Reshaping a minibinder against a restriction enzyme domain

Our target was a type I restriction enzyme R protein N-terminal domain-containing protein from Chlamydiota.

The target sequence: MASEKIYCPIRQEWVAALPEEYVRQSLITKMIRQLGFPVGLMGVERELSLMPHLSQAKMIPDRRIDIVCFGQGIHPAHALYPLLVIECKAVNLSTKVINQVTGYNHFLGAYFIAVANQHEIKFGWQNALKKEYAFIDFIPTYQDLLKSCQGLLNPPNK

The starting binder: MKYTLEERLAEADRLLEESGASPEIRARWEEERAELKAAGDGETSEERARFHYLRLEDLVAAQ

Predicted starting complex, target first:
Amino acid sequence: MASEKIYCPIRQEWVAALPEEYVRQSLITKMIRQLGFPVGLMGVERELSLMPHLSQAKMIPDRRIDIVCFGQGIHPAHALYPLLVIECKAVNLSTKVINQVTGYNHFLGAYFIAVANQHEIKFGWQNALKKEYAFIDFIPTYQDLLKSCQGLLNPPNK
Amino acid sequence: MKYTLEERLAEADRLLEESGASPEIRARWEEERAELKAAGDGETSEERARFHYLRLEDLVAAQ
Repeated sequence: MASEKIYCPIRQEWVAALPEEYVRQSLITKMIRQLGFPVGLMGVERELSLMPHLSQAKMIPDRRIDIVCFGQGIHPAHALYPLLVIECKAVNLSTKVINQVTGYNHFLGAYFIAVANQHEIKFGWQNALKKEYAFIDFIPTYQDLLKSCQGLLNPPNK
Repeated sequence: MKYTLEERLAEADRLLEESGASPEIRARWEEERAELKAAGDGETSEERARFHYLRLEDLVAAQ
């Protein structure tokens, strides 16, 4: 009972090992060890108001992002910009959960989003016509995401 | 339904040919194609190719 803690390499501390924390840390481990996500560019429970690309924004919602990973040099206006944001759940992934993340991403402007629980991942992006989100059932590598957001597509948020 | 890496590469080639993809989209695909082939067949190779295909499809639709 007293030993119910799990280490978070992003926060660099031991945290309470609640059900959602296990999902979060399992995903973080996969992202770092298997998918090449750089630990130094990741944040956990990061407030929207503390995102570097929103420093000049006037109306920032009071919300925290479960997991964010930044990219360097992926946006013409911002040296550091959110590449992927993830919401982790201990329950089934509902349409409500997905709509919550796509909803706040209209303001946040991350290139990619995901929702995940113990059993599945839904990873998505808004199509180039800015109409609807496309989803797949896995998270691509960090390198593939960096390359995919460069070049011909218009960047989100200015 | 599961595709092989080779089938995914061919699918993207057809997409770009049938859509009349711009030289810039074709150049982007040629670079991605080369990287996918260089990494070779592996446990995740089809998934990687599928992601790139879906992104190309999005680019083509917007051109």

All the structures and effects that follow came from computation, and none was measured in an experiment.

As far as binding the target went, the first mutant, E35D+K37E+D58E+A62L, was predicted to be beneficial. On the binder's third helix, D58 had rested against target N127 and A128 and hydrogen-bonded to the A128 backbone. The longer glutamate kept that bond and added hydrogen bonds to target W125 and N127. Nearby, leucine at 62 packed against target A128 and L129, which alanine had only grazed. On the second helix, D35 preserved the salt bridge to target K147, while position 37 stayed out of contact. The extra reach at 58 and 62 was the likeliest explanation, though no mutation was tested alone. With all four carried forward, this became the reference, our best design so far.

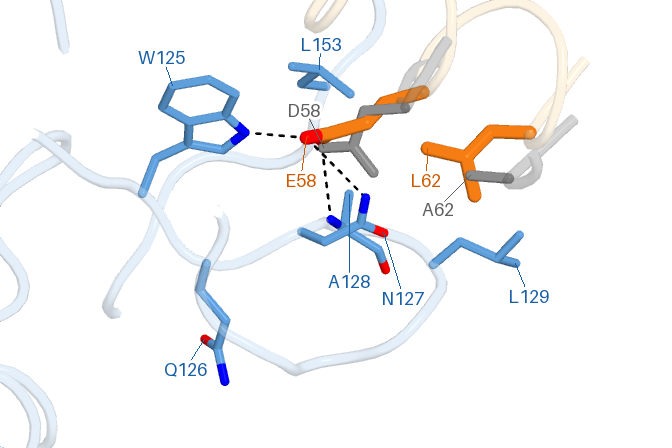
D58E and A62L beside target W125, N127, A128 and L129, with old side chains in gray, new ones in orange and target residues in blue. Dashes in these pictures mark polar contacts in a single prediction; a bond that most other predictions lack is treated as absent in the text.

Under F51L+L54F, predicted affinity fell sharply. Binder F51, on the third helix, had sat in a largely hydrophobic pocket lined by target F112, F123, W125, I136, P140 and L145, while L54 leaned on W125. The mutant could not be placed on the target with any confidence. Perhaps leucine underfilled the pocket, or the new ring at 54 crowded W125. We kept the reference.

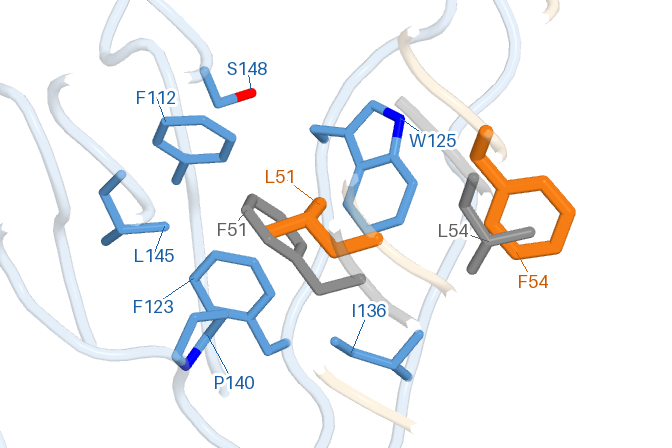
F51L and L54F among target F112, F123, W125, I136, P140 and L145.

When L54D+L59A was introduced into the reference, modelled binding was weakened. Aspartate at 54 still touched target W125, but a carboxylate is a poor partner for an aromatic face. Further along the third helix, alanine lost the packing that L59 had made against target L152 and L153. Both mutations removed hydrophobic surface, which plausibly accounted for the decline, and neither was kept.

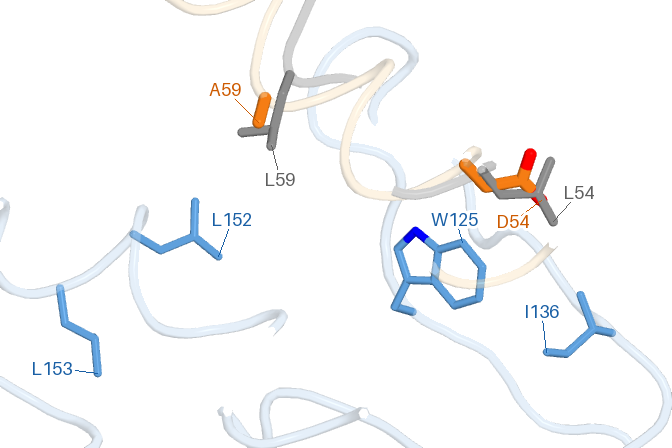
L54D and L59A with target W125, I136, L152 and L153.

E47V+F51H was expected to lower affinity a great deal. Binder E47, early in the third helix, had lain against target F138, with F51 filling the pocket a turn later. No reliable complex emerged, so there were no new contacts to read. Histidine is a ring, but a smaller and more polar one than phenylalanine, and it may have suited that greasy pocket poorly. The reference stood.

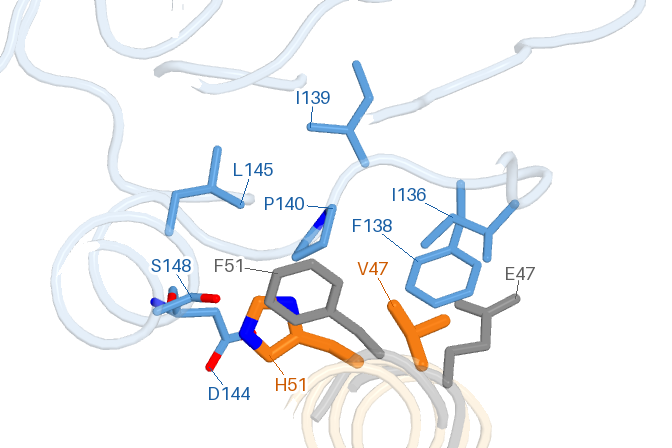
F51H and E47V laid onto the reference pose, near target I136, F138, P140, D144 and L145.

For binding, D35G+E47D was computed to be detrimental. Glycine gave up the salt bridge from the binder's second helix to target K147, and glycine also tends to destabilize helices. Aspartate at 47 still met target F138, but held its negative charge close to target D137. Elsewhere, binder R48 lost touch with target T141, and L62 with target L129. Either the missing bridge or the repulsion could have been responsible, and we dropped both mutations.

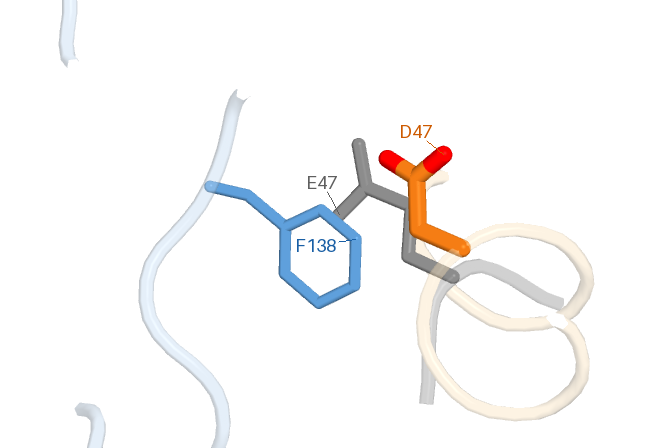
E47D next to target F138.

Under E32I+E57V, the predicted affinity of the binder moved upward. Neither glutamate, on the second and third helices respectively, had made a lasting contact with the target. Isoleucine at 32 just brushed target K147, valine at 57 made no steady contact, and binder R55 picked up packing against target L153. Such modest changes did not really explain the gain. Both mutations went forward into the new reference.

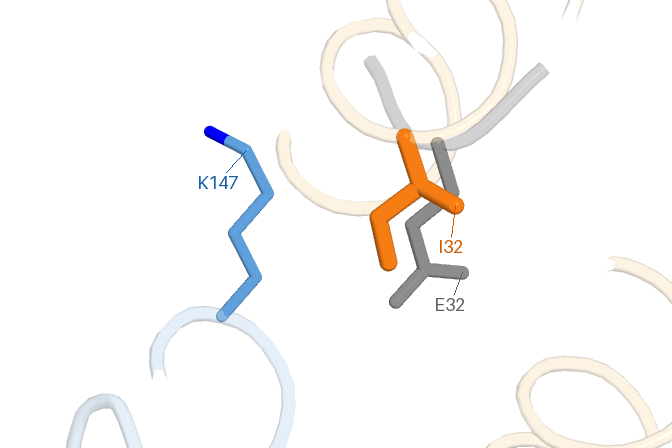
E32I next to target K147.

With L54I+E58F in that reference, predicted binding was greatly weakened. Isoleucine still packed on target W125, as leucine had. Phenylalanine at 58 lay against target N127 and A134, but its ring could not replace the glutamate's hydrogen bonds to W125, N127 and the A128 backbone. Binder R28, on the second helix, also lost its bond to the backbone of target Q150. The lost polar contacts seemed the likelier cause, and the mutant was set aside.

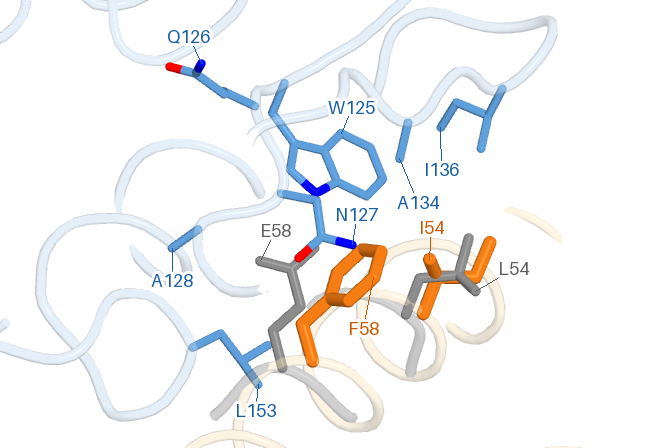
E58F and L54I with target W125, N127, A128, A134 and I136.

We then came to E47S+E58A, which was expected to reduce affinity severely. Serine kept the contact with target F138 and removed a negative charge that, in this reference, lay near target D137. That should have been a relief. But alanine at 58 lost all the glutamate's hydrogen bonds and merely grazed target L153, which again suggested that those bonds mattered. The reference was unchanged.

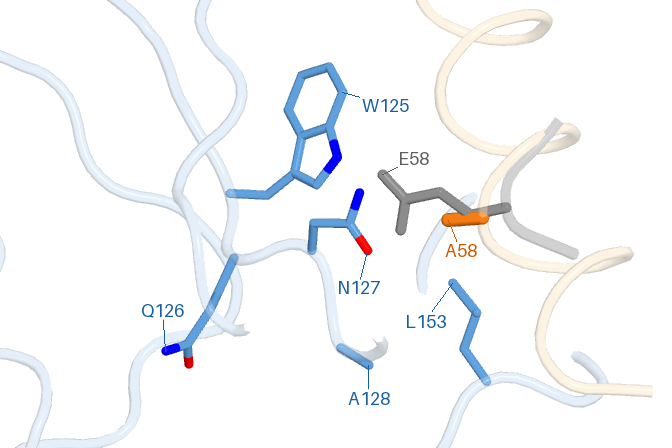
E58A with target W125, N127, A128 and L153.

As far as predicted binding went, E24Y+L59Q was roughly neutral. On the binder's second helix, E24 had hardly reached target L152, whereas tyrosine packed along target N154, P155 and P156 and hydrogen-bonded to the N154 backbone. Meanwhile, glutamine at 59 gave up the leucine's packing on target L152 and L153, and binder R28 lost its contacts with target Q150 and L152. A gain may have cancelled a loss here. Neither mutation was adopted.

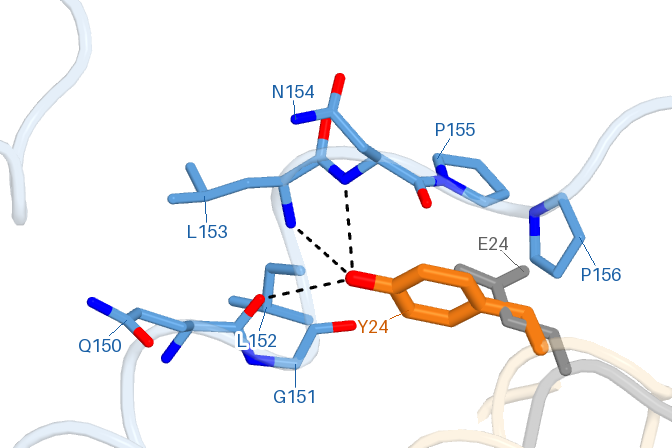
E24Y beside target L152, N154, P155 and P156.

Under H52W+E58D, computed affinity went down. Tryptophan, on the third helix, kept the histidine's hydrogen bond to target D144 and spread onto target K147 and S148. Aspartate at 58, however, bonded only to target W125, losing N127 and A128, and binder R55 lost its bond to the S148 side chain. The same charge on a shorter arm seemed not to be enough at 58, although the bulky tryptophan could have shared the blame. We stayed with the reference.

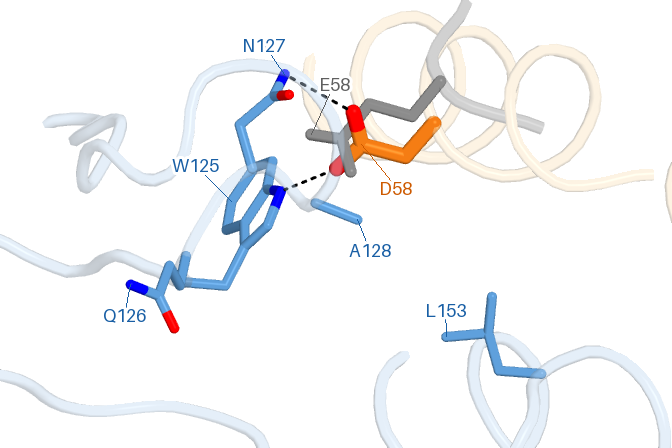
E58D with target W125, N127 and A128.

When R50Q+F51D was introduced, binding was predicted to be far weaker. Binder R50 had only skimmed target I136, D137 and F138 in the reference, while F51 was deep in its pocket. The mutant found no convincing position on the target. Burying a carboxylate among hydrophobic side chains is costly, so I would suspect F51D first. Both mutations were discarded.

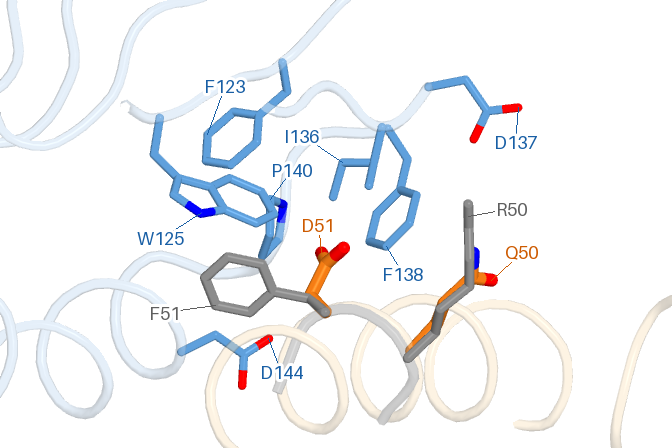
F51D and R50Q laid onto the reference pose, near target F123, W125, I136, D137, F138 and P140.

H52K+R55Y in the binder was expected to cost much of its affinity. H52 had been bonded to target D144. R55, a turn further along the third helix, had done double duty, packing on target F112, W125 and L153 while hydrogen-bonding to both the side chain and backbone of S148. No trustworthy complex was obtained. A rigid tyrosine probably could not copy the arginine's combination of a flexible stalk and a polar tip, and the reference remained.

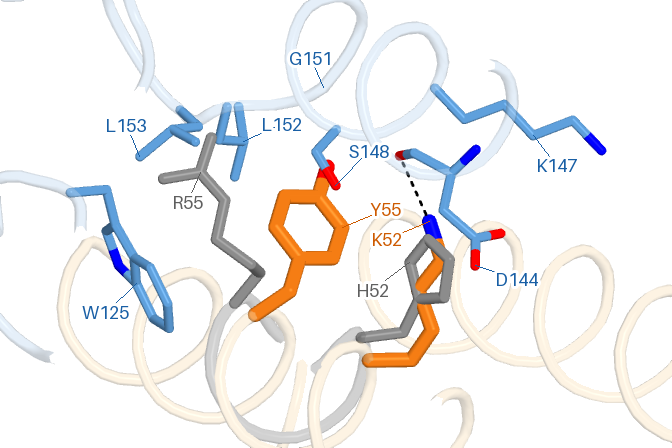
R55Y and H52K with target W125, D144, K147, S148 and L153.

In terms of predicted binding, R55S+E58I was strongly detrimental. Here too, the placement of the binder became uncertain. Serine was presumably too short to span target W125 and S148 as arginine had, and an isoleucine side chain could offer no hydrogen bonds to target W125 or N127. With both positions changed together, we could not apportion the loss, and we kept neither mutation.

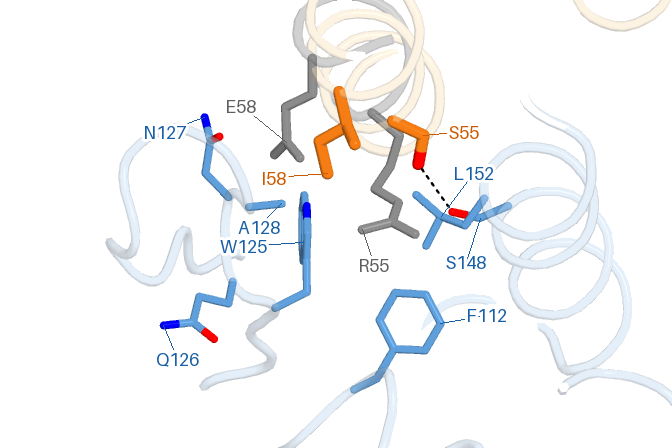
E58I and R55S with target F112, W125, N127, A128 and S148.

Under H52R+E58I, modelled affinity dropped steeply. You might think that arginine would pair well with target D144, the histidine's partner, but there was no dependable structure in which to check. This mutant retained binder R55 and still lost its footing, which was consistent with isoleucine being unable to replace the hydrogen bonds of E58. The arginine at 52 may have contributed too. The reference held.

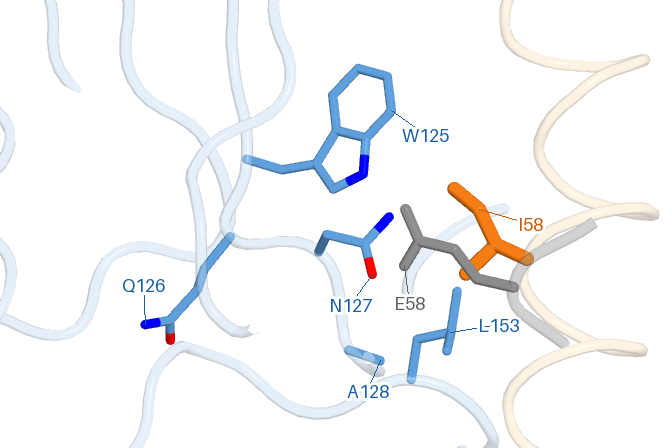
E58I laid onto the reference pose, near target W125, N127 and A128.

Once E31V+R48I+H52L+E58D was introduced, predicted binding was much poorer. Binder E31, on the second helix, had no regular partner on the target. On the third, though, R48 had formed a salt bridge with target D144 and packed on T141, and H52 had hydrogen-bonded to that same aspartate. No clear binding arrangement survived. Two hydrophobic replacements would have left D144 without those polar partners, on top of the shortened reach at 58. None of the four went forward.

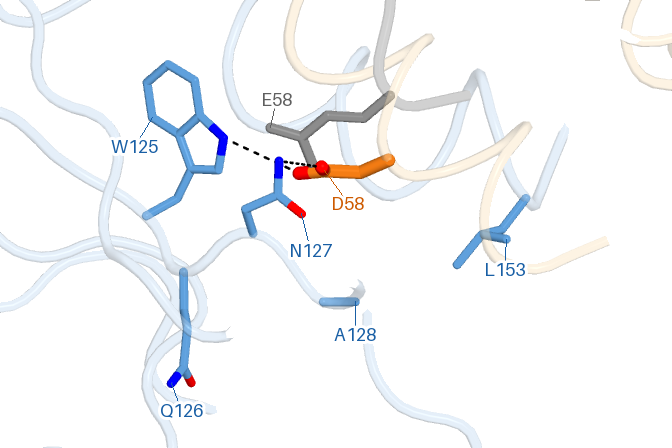
E58D beside target W125, Q126, N127 and A128.

R48H+R55L was expected to lower affinity substantially. This time we could inspect the contacts. Histidine at 48 still touched target T141, but traded the salt bridge with D144 for a hydrogen bond. Leucine at 55 packed on target W125, S148, L152 and L153, yet lost F112 and the hydrogen bonds to S148. Binder R28 also let go of target Q150. Packing alone apparently did not replace what the two arginines had supplied, so both stayed.

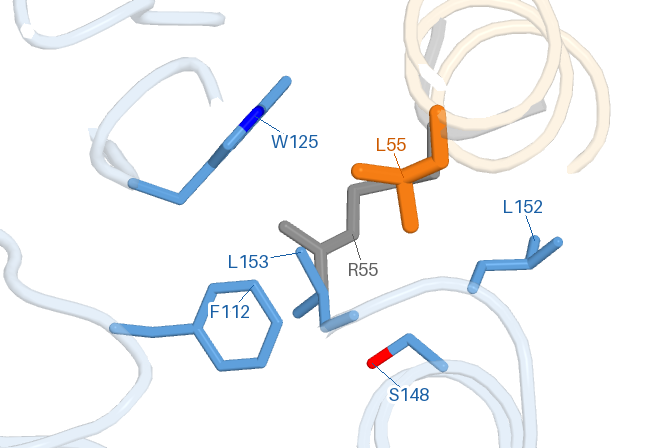
R55L with target F112, W125, S148, L152 and L153.

As for binding the target, E47Q+L59F was predicted to make little difference. Glutamine kept the packing on target F138 without placing a like charge beside D137. Phenylalanine at 59 met target L152 and L153, just as leucine had, while binder R55 lost its contact with L153. Either both mutations were tolerated or their effects offset each other, and the reference did not change.

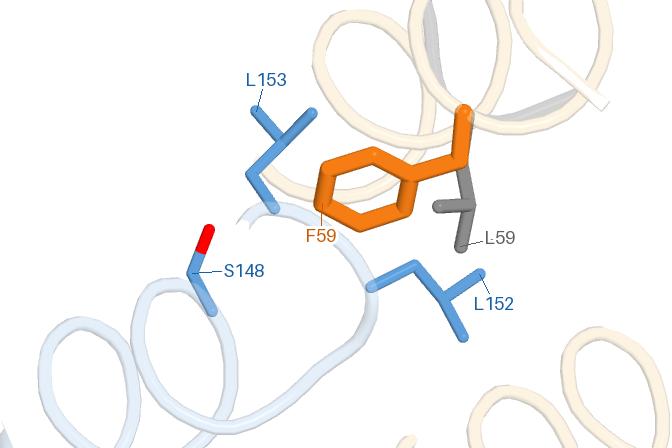
L59F with target S148, L152 and L153.

Under E47K+F51Y+H52Y+E58V, predicted affinity moved far downward. Lysine at 47 might have complemented target D137, but the other mutations put a hydroxyl into the pocket that held binder F51, replaced a partner of target D144, and removed the carboxylate that bonded to target W125 and N127. Without a credible model of the complex, we could not single out a cause. All four were left behind.

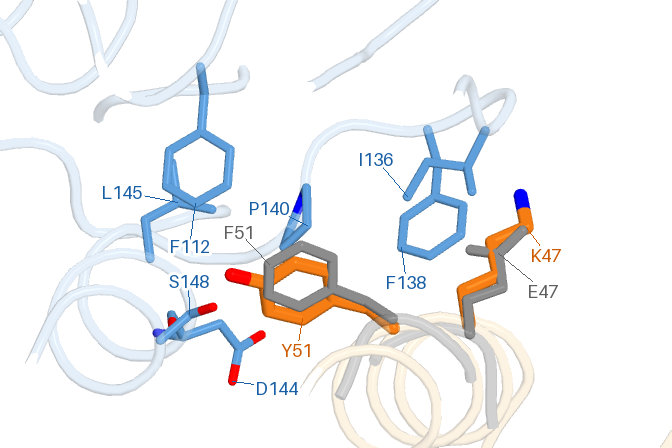
F51Y and E47K laid onto the reference pose, near target F112, I136, F138, P140 and L145.

When E24Q+E47Q was introduced into the reference, modelled binding was improved. Glutamine at 24 made no steady contact, where glutamate had brushed target L152. Glutamine at 47 again packed on target F138 without the repulsion from D137. Binder R28 gained packing on target K147, while R55 lost it on L153. Removing the like charge was a plausible benefit, but E47Q had been neutral alongside L59F, so it could not take sole credit. We kept both mutations.

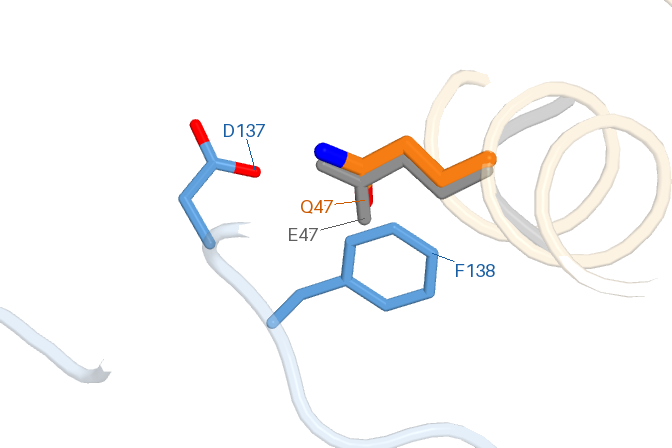
E47Q beside target D137 and F138.

That mutant was the best design overall, and was predicted to bind far better than the start, with a confidently modelled interface. It carried E24Q+E32I+E35D+K37E+E47Q+E57V+D58E+A62L.

The final binder: MKYTLEERLAEADRLLEESGASPQIRARWEEIRADLEAAGDGETSEQRARFHYLRLVELVALQ

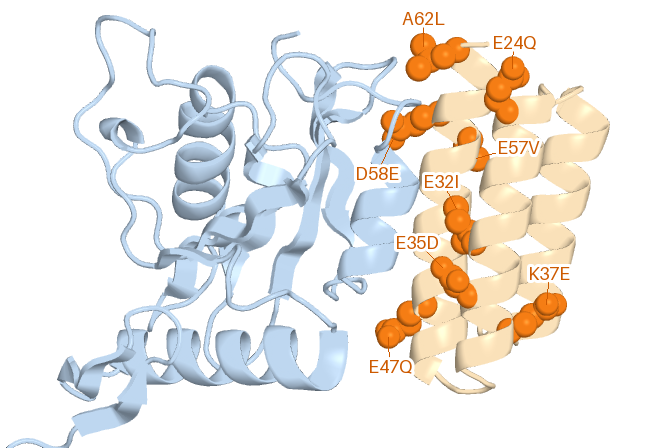
The whole final complex, with the target in pale blue, the binder in pale orange and side chains that differ from the start as orange spheres.

So what did this target want from a binder? Remembering that the mutations always came in groups, I would say the predictions favored a third helix with a hydrophobic center and well-placed polar groups around it. At the center was F51, in the pocket around target F112, F123, W125 and L145, with L54 against W125. Around it, R48 and H52 supplied a positive charge and a hydrogen bond for target D144, R55 combined packing with a bond to target S148, and E58 had the length and polarity to reach target W125, N127 and A128.

Toward the edges, the predictions favored sizeable hydrophobic side chains at 59 and 62, against target L152 and L153 and target A128 and L129 respectively, and a neutral glutamine at 47, near target D137. From the second helix, the best design offered an acidic residue at 35 to target K147, and R28 to the target backbone at K147 and Q150. What the predictions advised against was replacing F51 or R55, shortening E58 or making it hydrophobic, stripping hydrophobic surface from 54 and 59 together, and leaving target D144 without polar partners.